Side-chain replacements in a nanobody modelled against a Novosphingobium protein

The starting design is a 120-residue nanobody (VHH) that sits against a strand and neighboring helices of its target, a short chain dehydrogenase-like proteobacteria domain-containing protein from Novosphingobium. The target sequence may represent just one domain. All structures and binding effects described here, however plausible, are computed rather than measured.

Target: MLVPVGPLPDDPLQAAARFHGEVLPGLLAHLEQAGDHLTLVFDPASFPHEDWRRAAIATLARERTPVRINAIAGDDPAALAATAHYIAHAPGLTGQYLIVAPD

Starting design: QVQLQESGGGLVQAGGSLRLSCAASGSISSSKVDDWDRQAPGKQRELVATIIGKDATAYADSVKGRFTISRDNAKNTVYLQMNSLKPEDTAVYYCNAVYRSSDGPNDLYWGQGTQVTVSS

A model of the two together, with the target as the first chain:
């Protein structure tokens, strides 16, 4: 299942707070219906966002085993769709945050 | 408030075609991402087809060239055209949709599934 996170604030602390306070609870309420894998799609963000995003995905994947949970970030819909299908069909790939380059 | 309704499943002979539909009802923003998943008996759920935005599509290798995902935004409906069907395509097919809330998190919706059975 492929889930866009939606817009987040530009400030890294406020973005992390909104993701954990608003996005994540909504996602967890539906996680049982996601099957055995979930891929989050983040919009592109500047370097200060990379650490909190990576840590959030790693934590989420660890806390929700055996569901595989990964994330991708980018703004090229074709590259995002192709990468999402790669991740969905890669057994054992979990807890990863991948920045997707344009095709 | 939003409900997804899948339709178009059924029994078909190998080599045949079906068109699945996933219609959204209620008051919603434009969908950004739509998926079709499938689950065969005793198997894990498999991502089959994805459409992002206007026309960015991707498919599982097992269905490439046979299945086509499309979206009609005016009808809030996603289609999966399935051609050259094989017995291994037998599964329950689920549509998933993500609609943007105005200023909050995106809303997630799942269909109940529609059975596709391909006889040899």
């Amino acid at each position: 299942m492929l889930v866009p996170v939606g817009p987040l604030p530009d400030d890294p602390l406020q973005a992390a707070a909104r993701f954990h306070g608003e996005v994540l609870p909504g996602l967890l309420a539906h996680l049982e219906q996601a099957g055995d894998h979930l891929t989050l799609v983040f919009d592109p963000a500047s370097f200060p966002h990379e650490d909190w995003r990576r840590a959030a995905i790693a934590t989420l994947a660890r806390e929700r085993t055996p569901v595989r949970i990964n994330a991708i970030a980018g703004d090229d819909p074709a590259a995002l769709a192709a990468t999402a299908h790669y991740i969905a069909h890669a057994p054992g790939l979990t807890g990863q945050y991948l920045i997707v380059a344009p095709d | 408030q939003v409900q997804l309704q899948e339709s178009g499943g059924g029994l078909v002979q190998a080599g045949g075609s079906l068109r699945l539909s996933c219609a959204a009802s209620g008051s919603i923003s434009s969908s950004k991402v739509d998926d079709w998943d499938r689950q065969a008996p005793g198997k894990q759920r498999e991502l089959v087809a994805t459409i992002i935005g206007k026309d960015a599509t991707a498919y599982a290798d097992s269905v490439k060239g046979r299945f086509t995902i499309s979206r009609d935004n005016a009808k809030n409906t996603v289609y999966l055209q399935m051609n050259s069907l094989k017995p291994e395509d037998t599964a329950v097919y689920y549509c998933n949709a993500v609609y943007r809330s105005s200023d909050g998190p995106n809303d997630l919706y799942w269909g109940q599934g529609t059975q596709v059975t391909v006889s040899s």

Numbering is sequential along each chain, not by an antibody scheme. Binder V33 and D35 in CDR1, with V98 and N106 in CDR3, meet the target's N-terminal strand, M1 to P4. Binder L108 and framework W110 lie between that strand and the target helix bearing L27 and H30. Binder T50, I52, A56 and A58 in CDR2, with framework L47, cover the target helix running from P77 to H89. Each candidate carries replacements in the binder and is compared with the parent sequence, the best design up to that point.

Candidate 1. D35R+N106L is likely a large setback for predicted binding. In the parent, binder D35 and N106 hydrogen-bond to the backbone of target L2 and P4, respectively. The variant has no reliable pose. Arginine is longer than aspartate and opposite in charge, and leucine's side chain cannot hydrogen-bond, so either could plausibly loosen the hold on the strand.

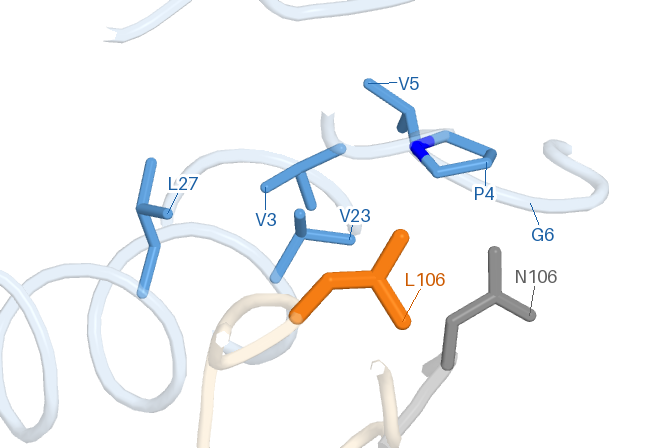
N106L near target P4 and V5, overlaid on the parent's pose, with the old side chain gray, the new one orange and target residues blue. Dashes in these pictures mark polar contacts in a single prediction; only those that persist from model to model count as bonds in the text.

Candidate 2. With R100K+L108K in place, predicted binding falls sharply. In the parent's CDR3, R100 rests on target P7, and L108 on target V3, L27 and H30. The model cannot place the variant with confidence. R100K keeps its charge, whereas L108K brings one to a largely nonpolar patch, making it the likelier cause, although the pair is not separated.

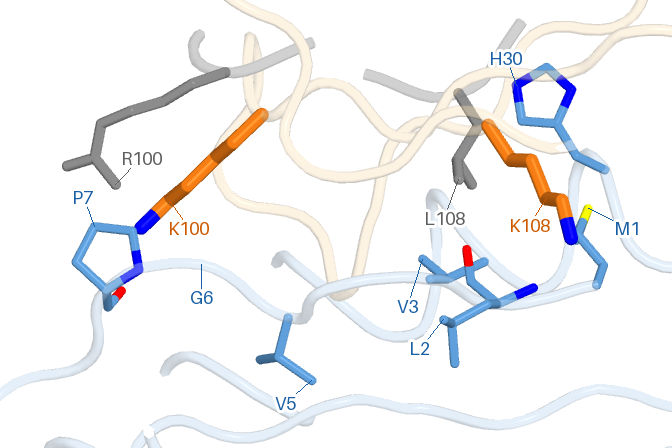
L108K and R100K, overlaid on the parent's pose, near target V3, P7 and H30.

Candidate 3. By the model's reckoning, the A58S+D103Q variant is a weaker binder than the parent sequence. Like alanine, binder S58 lies against target A81 and H85 and hydrogen-bonds to H85 through its backbone. CDR3 position 103 has no lasting contact in either form. The contacts do not explain the decline.

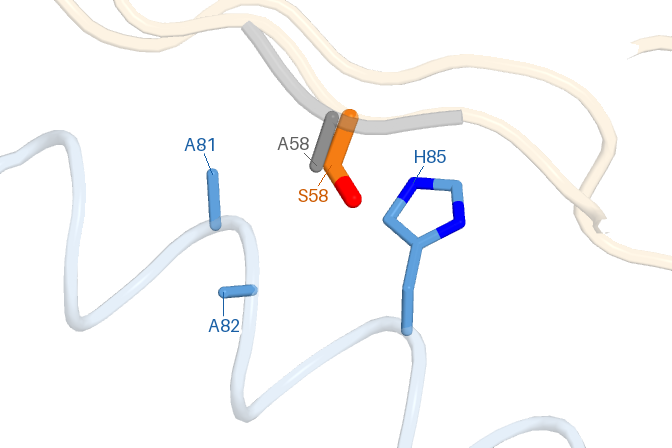
A58S beside target A81, A82 and H85.

Candidate 4. L108T is likely a setback for modelled binding. Leucine spans target V3, L27 and H30, but threonine reaches only V3, and binder N106 loses its hydrogen bond to the backbone of target P4. This single replacement suggests that position 108 needs to cover the helix as well as the strand, which a short, partly polar side chain fails to do.

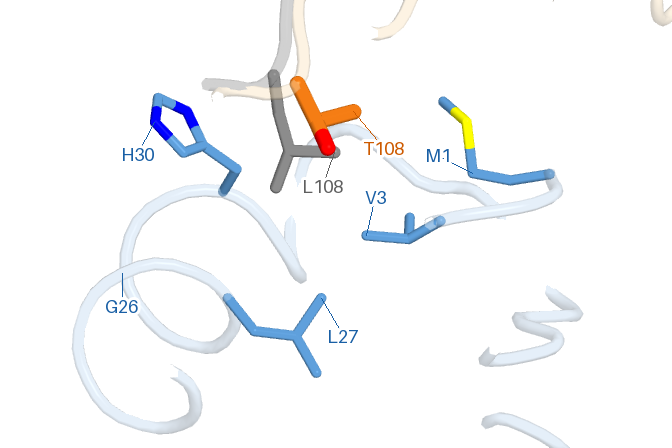
L108T near target V3, L27 and H30.

Candidate 5. With V33Y+A58W in place, computed binding drops steeply. In the parent, binder V33 sits on target L2 and P4, and binder A58 on target A81 and H85. No dependable pose emerges for the variant. Both replacements put large rings where small side chains lie close to the target, so crowding at either site is plausible.

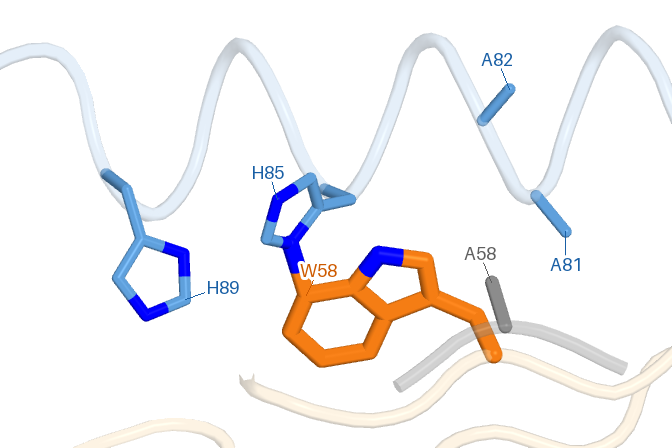
A58W near target A81, H85 and H89.

Candidate 6. The model rates the Y59R+L108Y variant about as good a binder as the parent sequence, which is retained. CDR2 position 59 only grazes target H85, as tyrosine or arginine. Binder Y108 keeps leucine's contacts with target V3, L27 and H30 and adds G26. The patch appears to accept an aromatic ring, with no net gain for this pair.

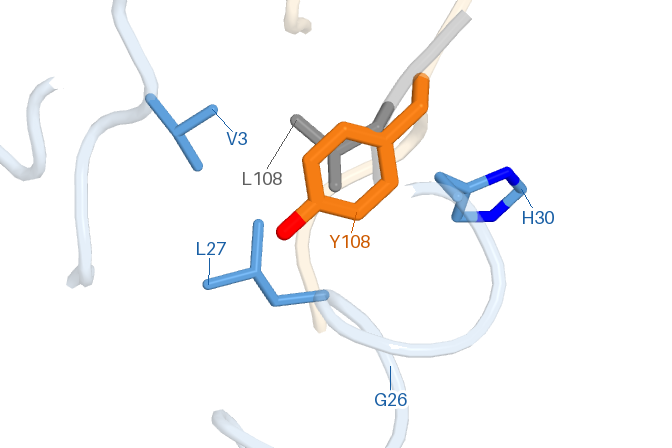
L108Y beside target V3, G26, L27 and H30.

Candidate 7. A58G+V98S is likely a wash for predicted binding, and neither replacement is kept. Binder G58 gives up alanine's packing on target A81 and H85 but preserves the backbone hydrogen bond to H85. In CDR3, S98 meets target P4 as valine does. The methyl group at position 58 seems dispensable, at least in this combination.

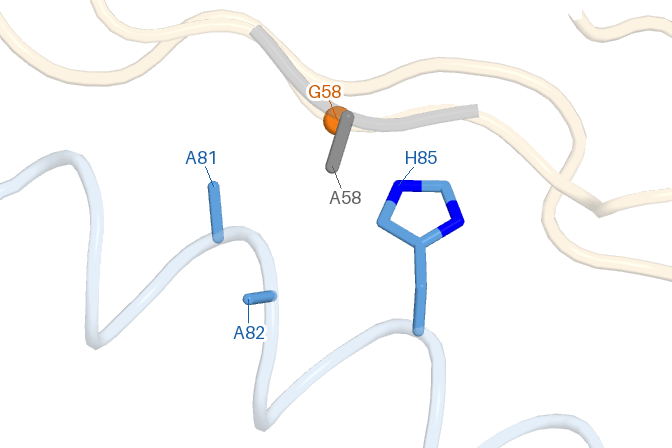
A58G next to target A81, A82 and H85.

Candidate 8. With P105H in place, predicted binding rises, and this variant becomes the parent sequence. Proline at this CDR3 position has no persistent contact, whereas histidine brushes target R18 and E22. Binder R45 meanwhile loses its hydrogen bond to the backbone of target Q33. A polar ring may suit the charged helix surface, or the loop may settle differently, but such light contacts leave the cause uncertain.

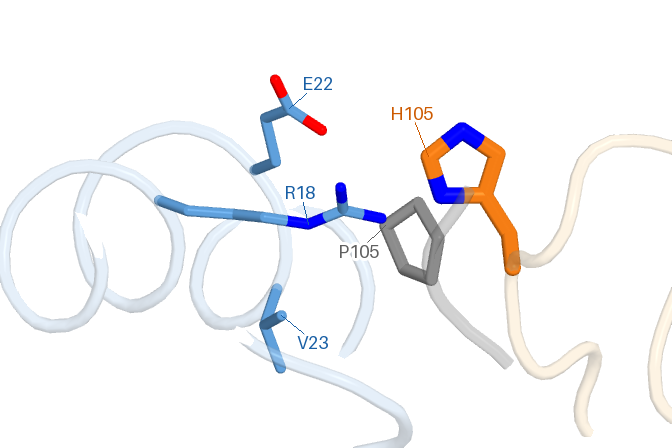
P105H near target R18, E22 and V23.

Candidate 9. By the model's reckoning, the I52Y+A56I variant is a far weaker binder than the parent sequence. Binder I52 fits among target L2, P77, L80 and A81, while tyrosine retains only L2 and P77. Binder I56 contacts target P77 and A78, as alanine does. The ring may fit this nonpolar recess poorly, though added bulk at position 56 could also contribute.

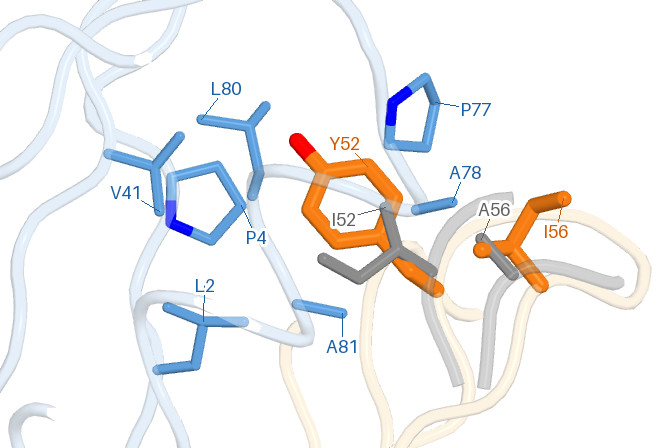
I52Y and A56I near target L2, P77, A78, L80 and A81.

Candidate 10. Y59P+R100N is likely a major setback for modelled binding. In the parent, binder Y59 and R100 make only glancing contact with target H85 and P7, respectively, yet the variant has no trustworthy pose. Those contacts explain little. Proline might distort the backbone beside binder A58, which hydrogen-bonds to target H85.

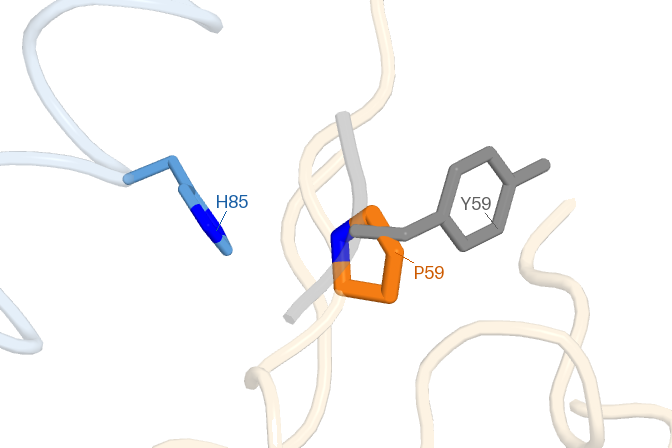
Y59P near target H85.

Candidate 11. With H105P+L108K in place, computed binding falls heavily. The reversion removes binder H105 from the vicinity of target R18 and E22, and lysine replaces a leucine now resting on target M1, V3 and H30. The pose becomes uncertain. Since the starting design docks with P105, and candidate 2 also carries L108K, the charge at position 108 is the stronger suspect.

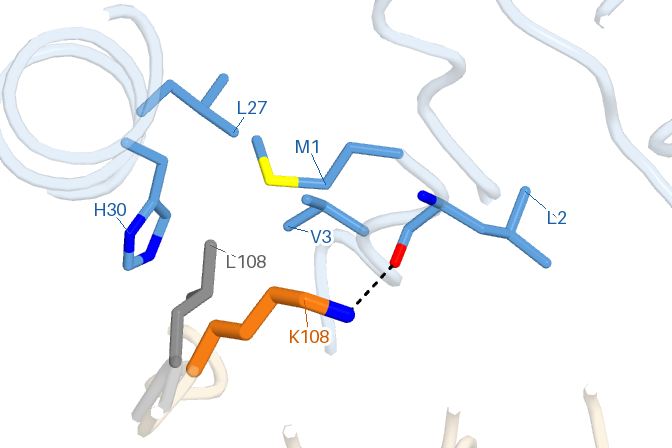
L108K near target M1, V3, L27 and H30.

Candidate 12. The model ranks the D107Y variant as a much weaker binder than the parent sequence. Binder D107, in CDR3, makes no regular contact with the target, yet the tyrosine variant cannot be docked with confidence. No lost contact accounts for this. The replacement may disturb the shape of the loop in this parent.

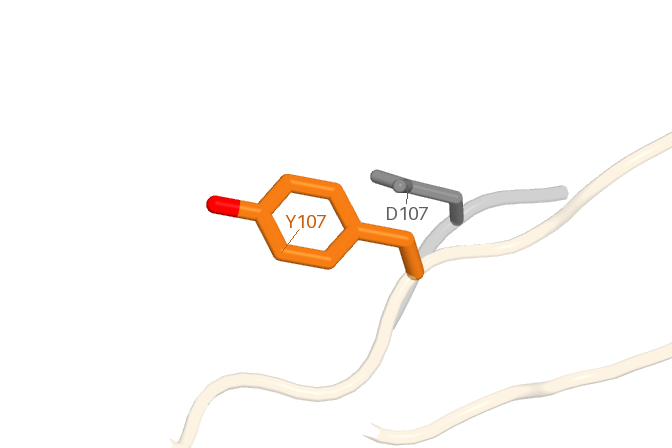
D107Y, with no target residue close enough to be drawn.

Candidate 13. I52V+L108Q is likely a setback for predicted binding. The shorter binder V52 keeps target P77 and A81 but no longer reaches L2 or L80. The polar binder Q108 keeps target M1 but loses V3 and H30. Nonpolar contact thins at both sites, and either could account for the result.

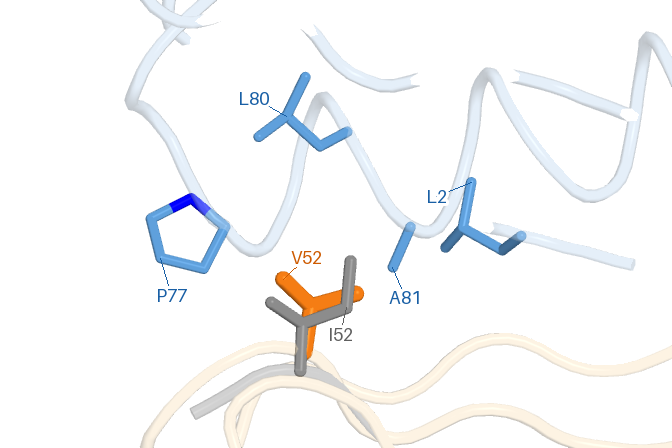
I52V beside target L2, P77, L80 and A81.

Candidate 14. With Y59W+G104P in place, modelled binding falls. Binder W59 skims target H85, much as tyrosine does. In CDR3, P104 trades glycine's faint contact with target P7 for packing on R18, and binder R45 regains its hydrogen bond to the backbone of target Q33. These gains do not explain a decline, which might instead reflect strain from replacing a flexible glycine.

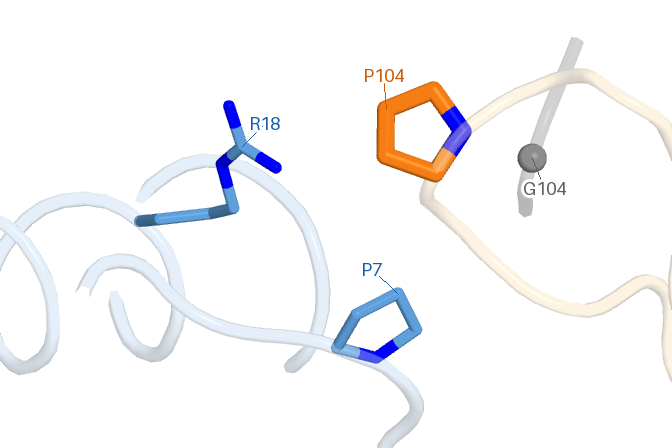
G104P near target P7 and R18.

Candidate 15. By the model's reckoning, the H105W variant binds about as well as the parent sequence, so histidine stays. Tryptophan lies against target R18, E22 and V23, where histidine only brushes R18 and E22. The site evidently has room for a larger ring, but covering more of this partly charged surface brings no predicted benefit.

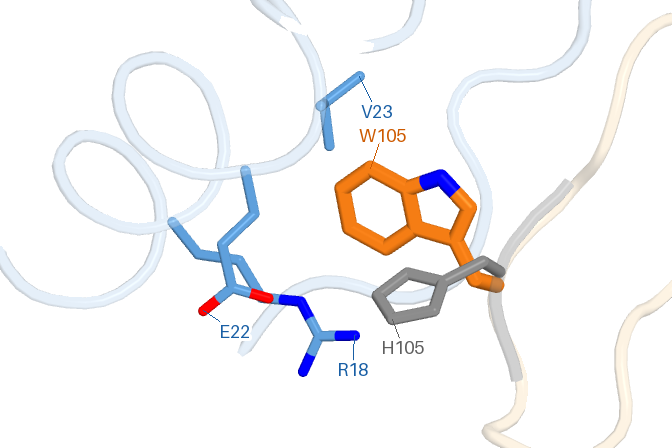
H105W beside target R18, E22 and V23.

Candidate 16. K54A+A58S is likely a setback for computed binding. CDR2 position 54 has no sustained contact before or after. Binder S58 preserves alanine's contacts with target A81 and H85, while binder A56 loses target A78. A58S also appears in candidate 3, hinting that a hydroxyl is unwelcome against this helix, although it is never tested alone.

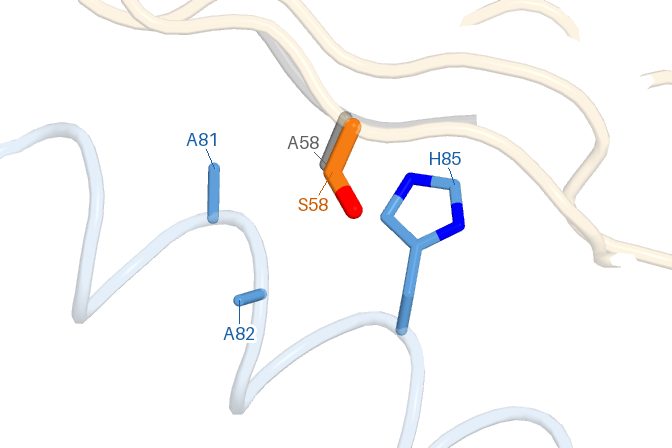
A58S near target A81, A82 and H85.

Candidate 17. With V33A+L108P in place, predicted binding rises, and both replacements pass into the parent sequence. Binder A33 keeps target P4 but releases L2. Binder P108 contacts target M1, L27 and H30, exchanging leucine's V3 for L27. Binder N106 gains target V5 and binder W110 gains target A34, while binder I52 and A56 lose target L80 and A78, respectively. Proline keeps the patch nonpolar and may stiffen CDR3, but its contribution cannot be separated from that of V33A.

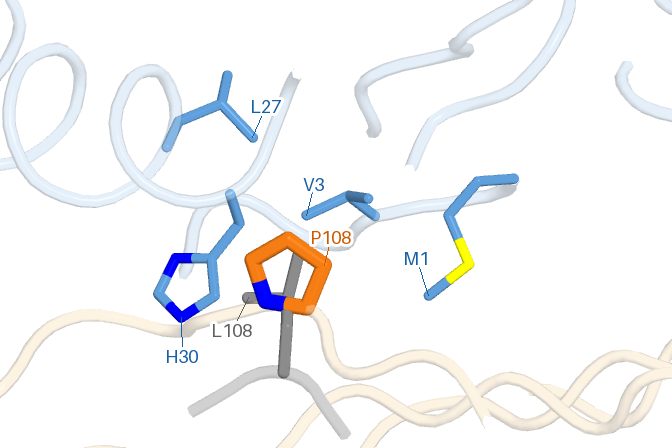
L108P beside target M1, V3, L27 and H30.

Candidate 18. The model judges the A56L+N106K variant a far weaker binder than the parent sequence. In the parent, binder A56 touches target P77, and binder N106 lies on target P4 and V5, hydrogen-bonding to the P4 backbone. The variant finds no convincing pose. Lysine may be too long to preserve that bond, and leucine may crowd the start of the helix.

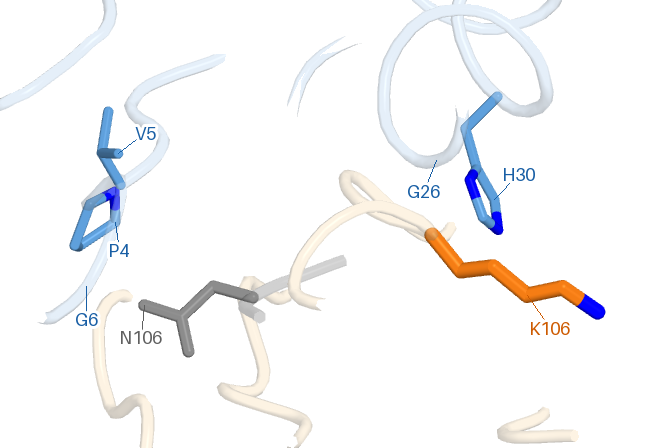
N106K, overlaid on the parent's pose, near target P4, V5 and G6.

Candidate 19. I52L+D107Y is likely an improvement in predicted binding, and both replacements are kept. Binder L52 contacts target P77, L80 and A81, where the parent's isoleucine meets L2 and P77. Binder Y107 lies on target G26, L27 and H30, where aspartate only grazes G26 and H30. Binder W110 gains target L31, while binder N106 loses its packing on target P4 and V5. Given candidate 12, the neighboring P108 may now help position the tyrosine, though V33A and I52L could also matter.

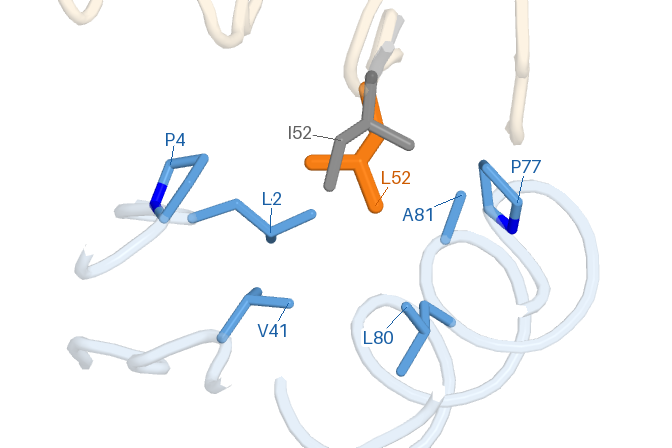
I52L among target L2, P77, L80 and A81.

The best design overall is candidate 19, carrying V33A+I52L+P105H+D107Y+L108P. It is predicted to bind far better than the starting design, and its interface is modelled with confidence.

Final design: QVQLQESGGGLVQAGGSLRLSCAASGSISSSKADDWDRQAPGKQRELVATILGKDATAYADSVKGRFTISRDNAKNTVYLQMNSLKPEDTAVYYCNAVYRSSDGHNYPYWGQGTQVTVSS

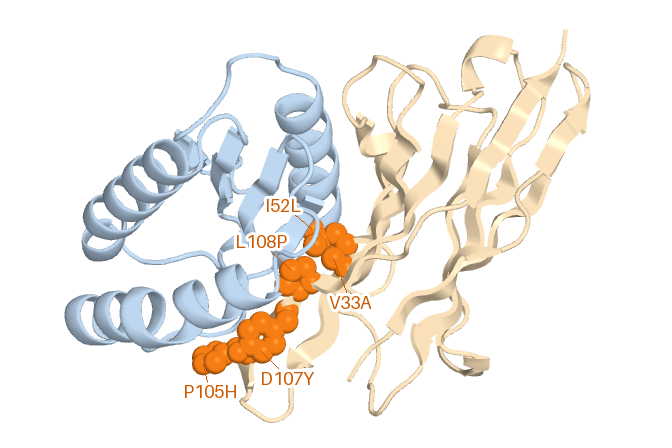
The final complex, with the target pale blue, the binder pale orange and side chains that differ from the start as orange spheres.

Along the target's N-terminal strand, the predictions favor keeping binder D35 and N106, which hydrogen-bond to the backbone of L2 and P4, with a small residue at binder position 33. Between that strand and target L27 and H30, they favor a nonpolar or aromatic residue at binder position 108, with proline in the best design and W110 alongside. Binder Y107 covers the same helix, but is favored only together with V33A, L108P and I52L. Binder H105 suits target R18, E22 and V23 and hydrogen-bonds to E22 in the final model, while tryptophan there offers no predicted advantage.

On the target helix from P77 to H89, the predictions favor leucine or isoleucine at binder position 52 and alanine at 56 and 58, with glycine apparently tolerated at 58. Binder T50 and the backbones of A58 and A60 hydrogen-bond to target H85, and framework E46 and L47 engage target H89.

The predictions argue against lysine or a small polar side chain at binder position 108, tyrosine or valine at 52, bulk at 33, 56 or 58, serine at 58, proline at 59 or 104, and replacing D35 or N106. Most of these cautions come from paired replacements, so the individual assignments remain inferences.